Substitutions in a minibinder against a pyridoxamine 5'-phosphate oxidase family protein

The target is a pyridoxamine 5'-phosphate oxidase family protein from Alphaproteobacteria.

Target sequence: MNDYSLNGFLDTVWSHLSRGVADRKHPARHPTLATIGPDGPELRTLVLRGADRADATLDLHTDAASPKYAQIKADPRVALHVWVPKARLQIRMRGRAEMRQGDRDVFDRLPPEAQANYGGPAPGTPGNKPDGTQGDPARFALIRIHLAEIDALSLGDTHQRALFTATNGWGGAWIAP

Starting binder sequence: MPLTSDEIFDKIDELEDMIDRGDPGAVDKLAEIQEEVREMEPNLDQPSLKAILLDLRALIRRLQQ

A model of the two together, with the target as the first chain:
Amino acid sequence: MNDYSLNGFLDTVWSHLSRGVADRKHPARHPTLATIGPDGPELRTLVLRGADRADATLDLHTDAASPKYAQIKADPRVALHVWVPKARLQIRMRGRAEMRQGDRDVFDRLPPEAQANYGGPAPGTPGNKPDGTQGDPARFALIRIHLAEIDALSLGDTHQRALFTATNGWGGAWIAP
Amino acid sequence: MPLTSDEIFDKIDELEDMIDRGDPGAVDKLAEIQEEVREMEPNLDQPSLKAILLDLRALIRRLQQ
Repeated sequence: MNDYSLNGFLDTVWSHLSRGVADRKHPARHPTLATIGPDGPELRTLVLRGADRADATLDLHTDAASPKYAQIKADPRVALHVWVPKARLQIRMRGRAEMRQGDRDVFDRLPPEAQANYGGPAPGTPGNKPDGTQGDPARFALIRIHLAEIDALSLGDTHQRALFTATNGWGGAWIAP
Repeated sequence: MPLTSDEIFDKIDELEDMIDRGDPGAVDKLAEIQEEVREMEPNLDQPSLKAILLDLRALIRRLQQ
């Protein structure tokens, strides 16, 4: 039986998001993040670093020198998109990003090769990254997204679409697929 | 030899496939996975354990429908 109840559908969404944090092979590990840029919307894939259902937050990491960091500082409205092919599930999310720069505890737990990603020339700078670039914890930024809305679409045997909102206590409503 | 989180996730994916196709062995497979998770729990990091338990909760709900 492939039909979801509203509560079961929301459980399934959060199970996939949590799986993305823990399972390097799961599609939810690589969401697409949309930000508001000076010339309109901008998109890129990032790694999902945290998912907390109780707080309705998702965590990503970025370089504080990157254009997306500046974009979020200027306008914190963001969207996230995940497609899980095996489950035939699209998860669209909207919220507001909170930025935290220089989180030493999170930075220090990264392997050395990942730490090096937060150093050297700012992302998008012409030229190659110098060999031996050392990571700078001040360049490390946590993006915490406070979700306002989850729009989930299942393309299983029956197509089901539900909209879950923070203002409705995440209770959900069926909407047209 | 303890299972890895990757191996548990593979078994969960197999259980989901069994549920999707109506395989009558799904209940037994779920019980097997639950036993393995109990045995591995001291060795799992927090994000892996959280994801495993949420996966199982969602799949249990589907089996009870």

All structures and binding effects described here are computed rather than measured.

Introducing Asp17Glu/Ala51Gly/Arg62Lys into the binder greatly decreases its predicted affinity. In the starting binder, Asp17 on helix 1 forms a salt bridge with target Lys86. On helix 3, Ala51 rests against target Ser18 and Arg62 hydrogen-bonds to target Asn2. The mutant preserves every charge yet cannot be placed reliably on the target. Altered side-chain reach or a helix loosened by glycine could be responsible.

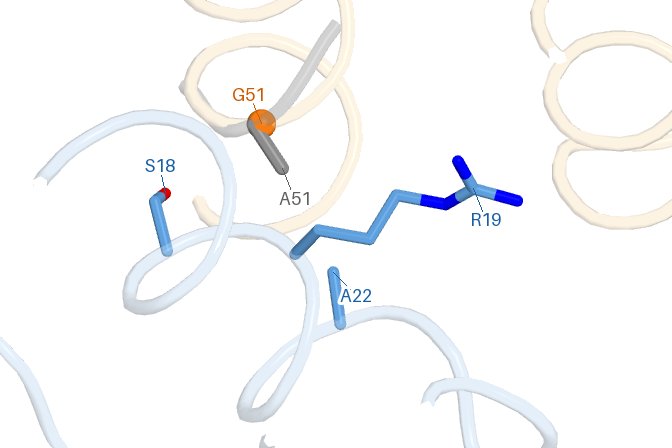
Binder Ala51Gly beside target Ser18, Arg19 and Ala22, with the old side chain gray, the new orange and target residues blue. The close-ups each come from a single predicted structure, whose polar contacts are dashed; the description keeps to bonds found in a majority of the models.

Following Phe9Asn/Asp13Arg/Ala51Phe, the binder is expected to bind far less tightly. Originally, its Phe9 lies against target Arg19, Ala22 and Asp23, and its Asp13 pairs with target Arg19. No dependable binding mode emerges. Plausible causes include losing that aromatic surface, bringing two arginines together and crowding binder position 51.

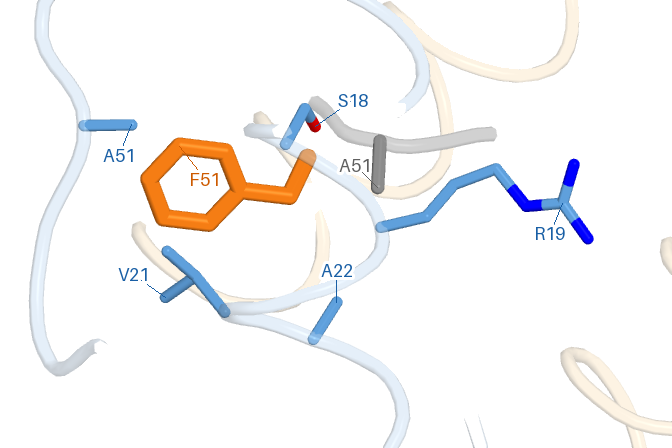
Binder Ala51Phe with target Ser18, Arg19, Val21 and Ala22.

The Ala51Met/Arg62Glu mutant is predicted to be strongly affinity-reducing. It puts a long side chain where alanine met target Ser18 and reverses the charge of the residue that bonded to target Asn2. Its placement is uncertain, and neither substitution can be singled out.

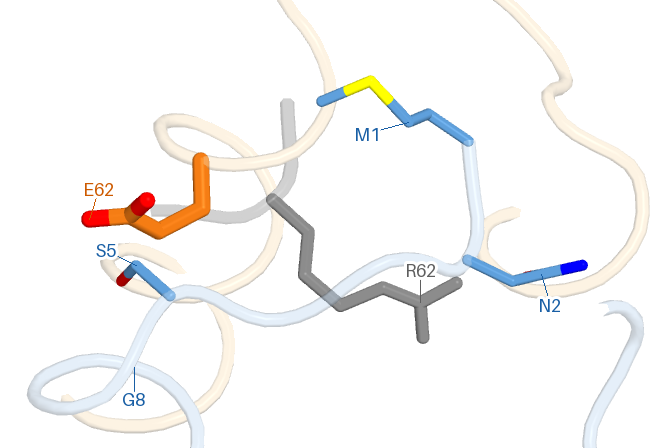
Binder Arg62Glu, overlaid on the earlier design's pose, near target Met1, Asn2, Ser5 and Gly8.

Introducing Ser48Glu/Leu54Lys sharply lowers the computed affinity. Binder Ser48 only grazes target Ala22, whereas Leu54 sits against target Ser15. Lysine might be repelled by nearby target Arg53, but the mutant's geometry is too doubtful to confirm this.

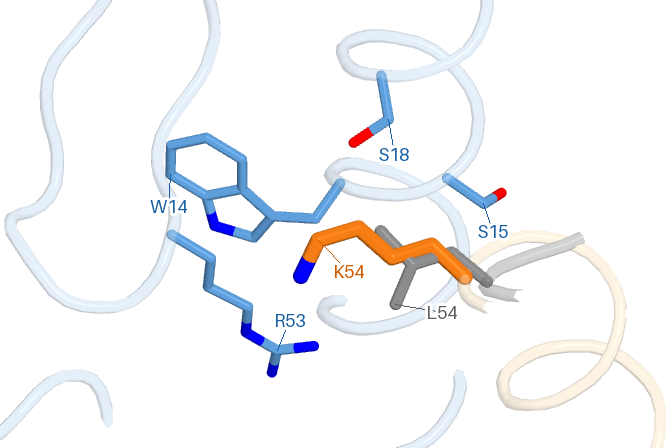
Binder Leu54Lys with target Trp14, Ser15, Ser18 and Arg53.

With Phe9Met/Leu54Tyr, binding is predicted to be much weaker. A flexible chain replaces the ring that covered target Arg19 and Ala22, while a bulky ring replaces leucine at target Ser15. Either could spoil the fit, although no trustworthy arrangement is available to show how.

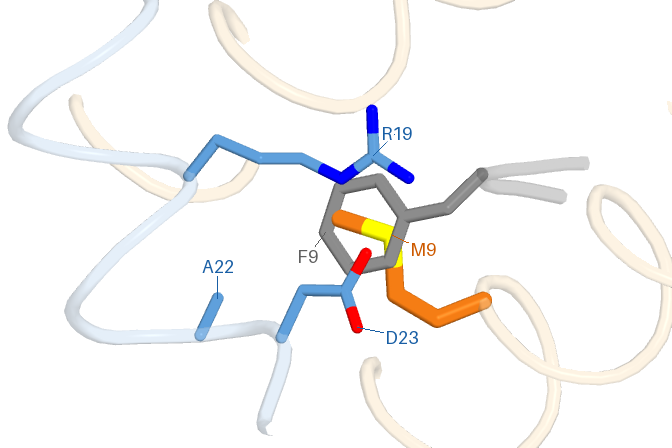
Binder Phe9Met with target Arg19, Ala22 and Asp23.

The Pro47Ile/Leu54Ile/Arg62Ser mutant is computed to be affinity-reducing. The original residues brush target Val21 and Ala22, contact target Ser15 and bond to target Asn2, respectively. The new contacts are unresolved. Isoleucine branches close to the backbone and may suit helix 3 less well than leucine, while serine lacks arginine's reach. The starting binder remains the best design so far.

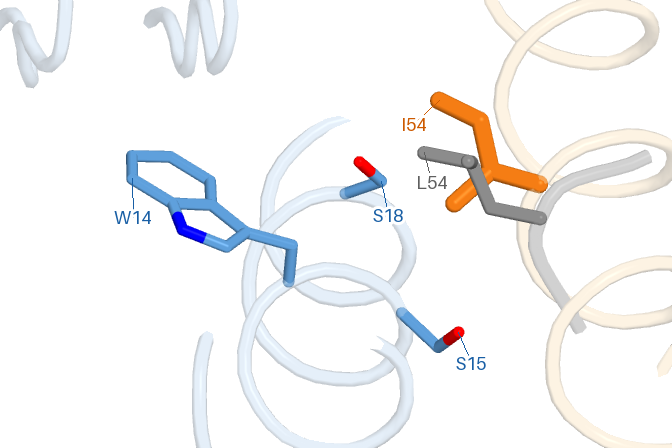
Binder Leu54Ile with target Trp14, Ser15 and Ser18.

Introducing Asp20Gln/Leu54Glu increases the predicted affinity. Binder Glu54 keeps the contact with target Ser15 and adds a hydrogen bond to target Ser18, which leucine cannot make. Binder position 20 stays peripheral. Elsewhere, binder Glu16 and Asp55 gain hydrogen bonds to target His16 and Ser15, respectively, and binder Ala51 meets target Arg19, although Asp17 loses its bridge to target Lys86. The added polar contacts may explain the gain. Both substitutions are carried forward.

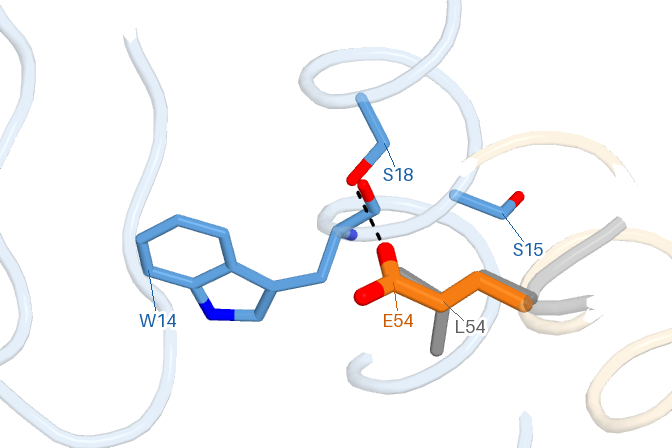
Binder Leu54Glu with target Trp14, Ser15 and Ser18.

Following Ile8Leu/Met40Ala, the binder is expected to bind more tightly than the best design so far. Neither position, on helices 1 and 2 respectively, touches the target consistently before or after. Binder Glu16 loses its bond to target His16, and binder Arg57 approaches the like-charged target Arg53, so the contacts do not explain the improvement. Leucine and alanine both favor helices and might steady the fold. The pair is retained.

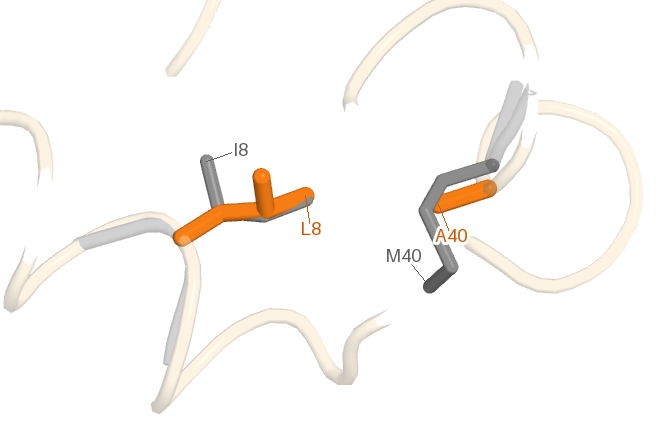
Binder Ile8Leu/Met40Ala, with no target residue close enough to draw.

The Asp28Ala/Glu35Ala/Glu54Ala mutant is predicted to be strongly affinity-enhancing. Binder Ala54 still meets target Ser15 but gives up the hydrogen bond to target Ser18. Binder Asp17 replaces Asp13 as the partner of target Lys86, and binder Arg57 settles against target Asp11. Positions 28 and 35 on helix 2 stay out of the interface. Exchanging acidic residues for alanine may stabilize the helices or relieve charge repulsion. This mutant becomes the best design so far.

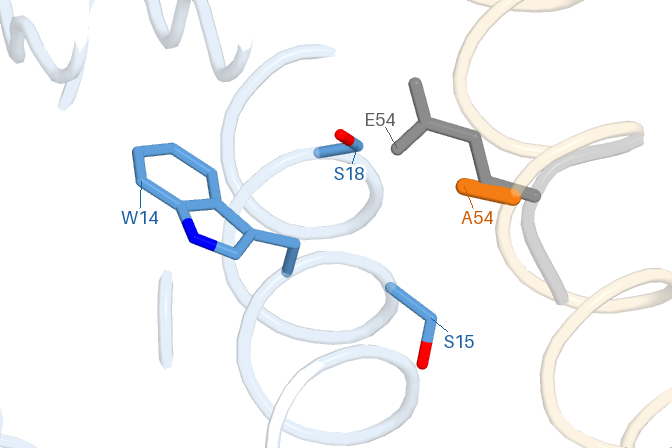
Binder Glu54Ala with target Trp14, Ser15 and Ser18.

Introducing Gln20Leu/Ala54Tyr/Asp55Tyr decreases the modelled affinity. Binder Tyr54 spreads over target Trp14, Ser15 and Arg53, while Tyr55 trades a salt bridge with target Arg19 for packing against target Ser15, His16 and Arg19. Binder position 20 loses its faint contact with target Asn2, and Arg57 no longer lies snugly against target Asp11. The rings reach more of the target but may hinder the seating of helix 3.

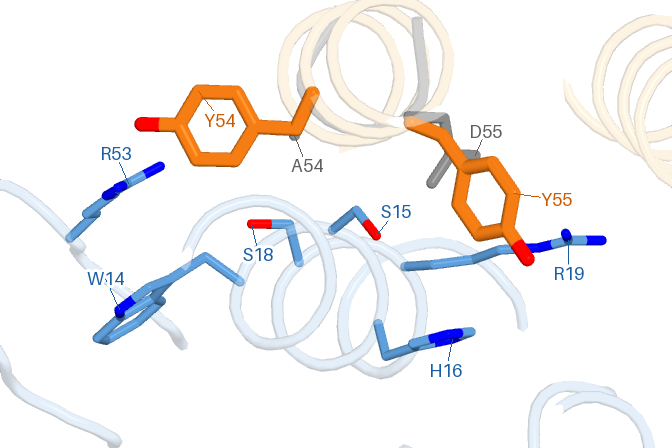
Binder Ala54Tyr/Asp55Tyr with target Trp14, Ser15, His16, Arg19 and Arg53.

After Asp17Arg/Arg62Tyr, the binder is expected to hold the target far less tightly. In the best design so far, Asp17 pairs with target Lys86 and Arg62 leans on target Tyr4. The mutant has no convincing docked position. Placing arginine opposite lysine could turn attraction into repulsion, though the new tyrosine may also contribute.

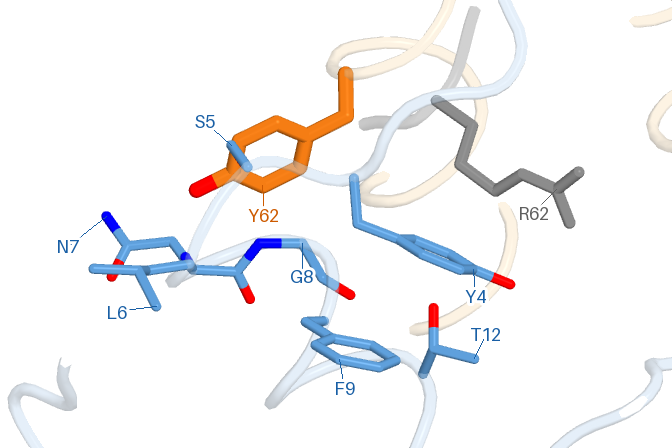
Binder Arg62Tyr, overlaid on the earlier design's pose, near target Tyr4, Ser5, Gly8 and Thr12.

The Asn43Thr/Ala58Val/Arg61His mutant is computed to be affinity-enhancing. Binder Val58 touches target Asp11, as alanine did, and position 43 on helix 2 remains outside the interface. Binder Arg61 lay along target Asn7, Gly8 and Asp11 and formed a salt bridge with the last, whereas His61 makes no lasting contact. Binder Arg62 also loses its packing against target Tyr4, and Gln65 its hydrogen bond to the backbone of target Asp3. These losses leave the gain unexplained. All three substitutions are carried forward.

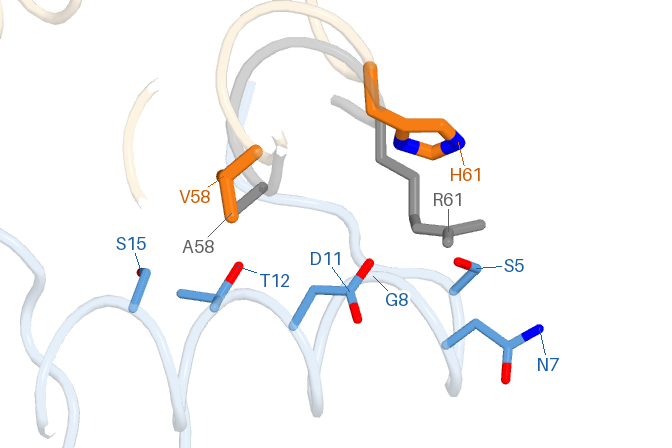
Binder Ala58Val/Arg61His with target Asn7, Gly8, Asp11 and Thr12.

Introducing Asp55Glu/Arg62Leu greatly reduces the predicted affinity. Binder Glu55 preserves the salt bridge with target Arg19, which binder Ala51 now also touches. Leu62 loses only arginine's glancing contacts with target Met1 and Tyr4. Such modest changes do not account for so large a drop, though the longer acid or the lost positive charge might matter.

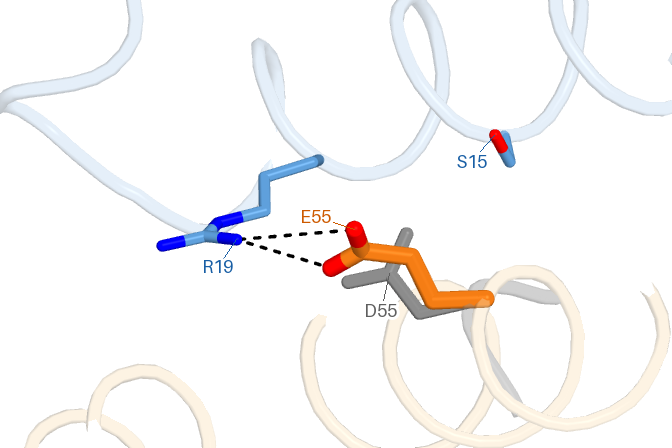
Binder Asp55Glu with target Ser15 and Arg19.

Following Lys50Leu/Ala54Gly/Asp55Phe, weaker binding is expected. On helix 3, Leu50 cannot reproduce lysine's hydrogen bond to the backbone of target Ala51, and Gly54 scarcely reaches target Ser15. Binder Phe55 covers target Ser15, His16 and Arg19 at the cost of the salt bridge. New backbone hydrogen bonds link binder Phe9 with target Arg19 and binder Asp13 with target Lys86, but apparently do not compensate.

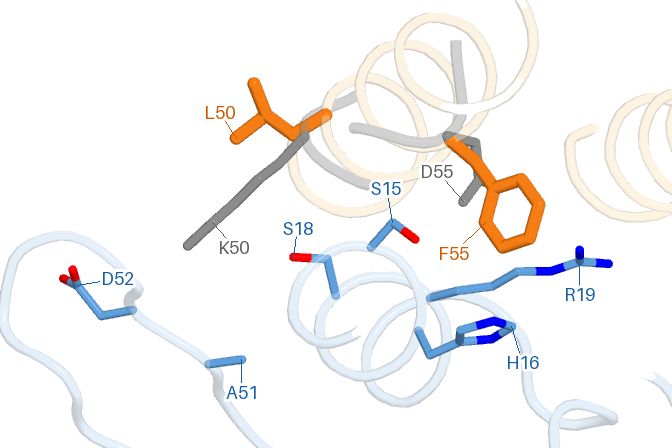
Binder Lys50Leu/Asp55Phe with target Ser15, His16, Arg19, Ala51 and Asp52.

The Asp55Ser/Val58Ala mutant is predicted to be roughly affinity-neutral. Binder Ser55 gives up the salt bridge and only skims target Ser15 and Arg19, while Ala58 meets target Thr12 as well as Asp11. Binder Ala51 gains contact with target Arg19, and His61 touches target Gly8 and hydrogen-bonds to target Asp11. Smaller side chains may permit a closer fit that offsets the missing charge pair. The best design so far is unchanged.

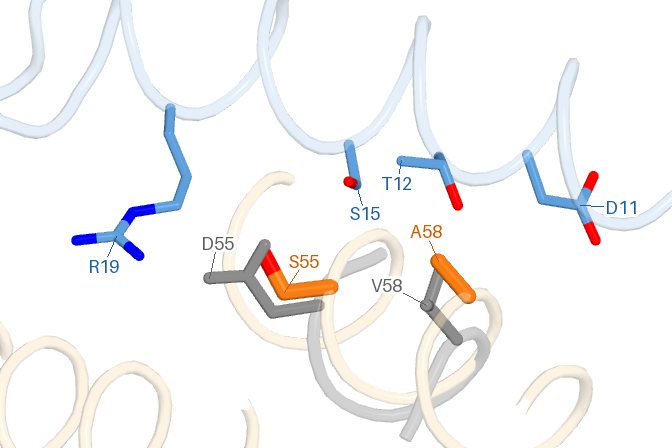
Binder Asp55Ser/Val58Ala with target Asp11, Thr12, Ser15 and Arg19.

Introducing Ala54Glu/Asp55Ser/Val58Ala leaves the computed affinity about the same. Binder Ser55 again forfeits the bridge to target Arg19, and Ala58 stays against target Asp11. Binder Glu54 and Glu16 gain hydrogen bonds to target Ser18 and His16, respectively, while target Lys86 switches from binder Asp17 to Asp13. Only Ala54Glu separates this mutant from the previous one, so glutamate and alanine appear comparable in this background. The substitutions are not kept.

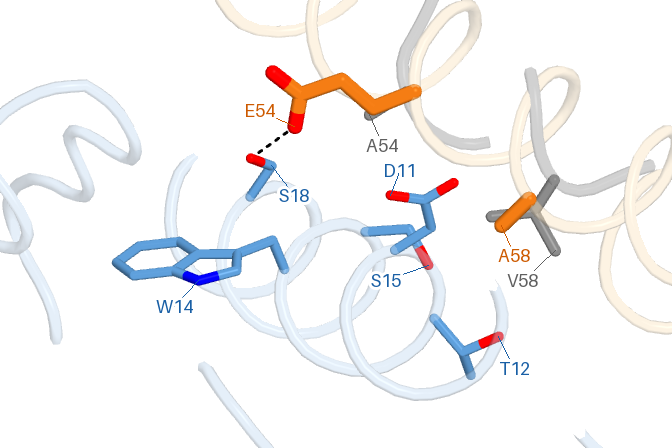
Binder Ala54Glu/Val58Ala with target Asp11, Thr12, Trp14, Ser15 and Ser18.

The best design overall carries Ile8Leu/Asp20Gln/Asp28Ala/Glu35Ala/Met40Ala/Asn43Thr/Leu54Ala/Ala58Val/Arg61His. It is predicted to bind far more tightly than the starting binder, and its interface is modelled with confidence.

Final binder sequence: MPLTSDELFDKIDELEDMIQRGDPGAVAKLAEIQAEVREAEPTLDQPSLKAILADLRVLIHRLQQ

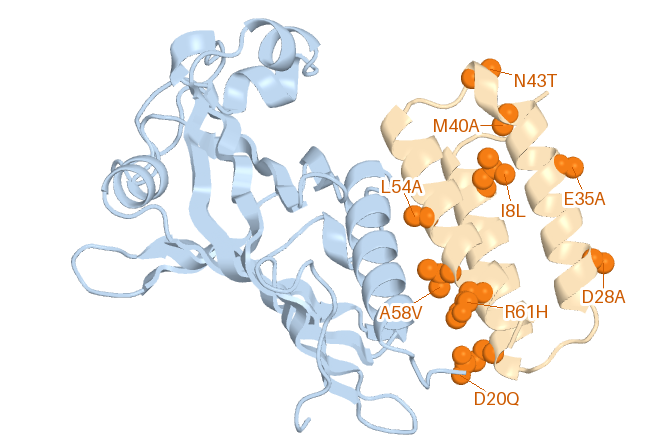
The final complex, with the target pale blue, the binder pale orange and side chains that differ from the start as orange spheres.

The predictions favor a binder that engages this target through helices 1 and 3. Helix 1 supplies an aromatic Phe9 against target Arg19, Ala22 and Asp23, and aspartates at 13 and 17 for target Arg19 and Lys86. Helix 3 supplies Lys50 for the backbone of target Ala51 and a positive Arg57 for target Asp11. Its other contacts favor mostly compact residues: alanine at 51 against target Ser18, alanine at 54 against target Ser15, aspartate at 55 for target Arg19, and valine at 58 against target Asp11. Serine at 55 with alanine at 58 serves about equally well, with or without glutamate at 54.

The predictions disfavor mutants with aromatic rings at binder positions 51, 54 or 55, glycine at 51 or 54, glutamate at 55, or positive charges at 13, 17 or 54. Every mutant replacing binder Phe9, Ala51 or Arg62 also fares worse, although Arg62 makes little contact in the final complex. Because the substitutions come in groups, these preferences remain inferences. The predicted gains also suggest looking beyond the interface, where helix-favoring residues and fewer acidic side chains may help.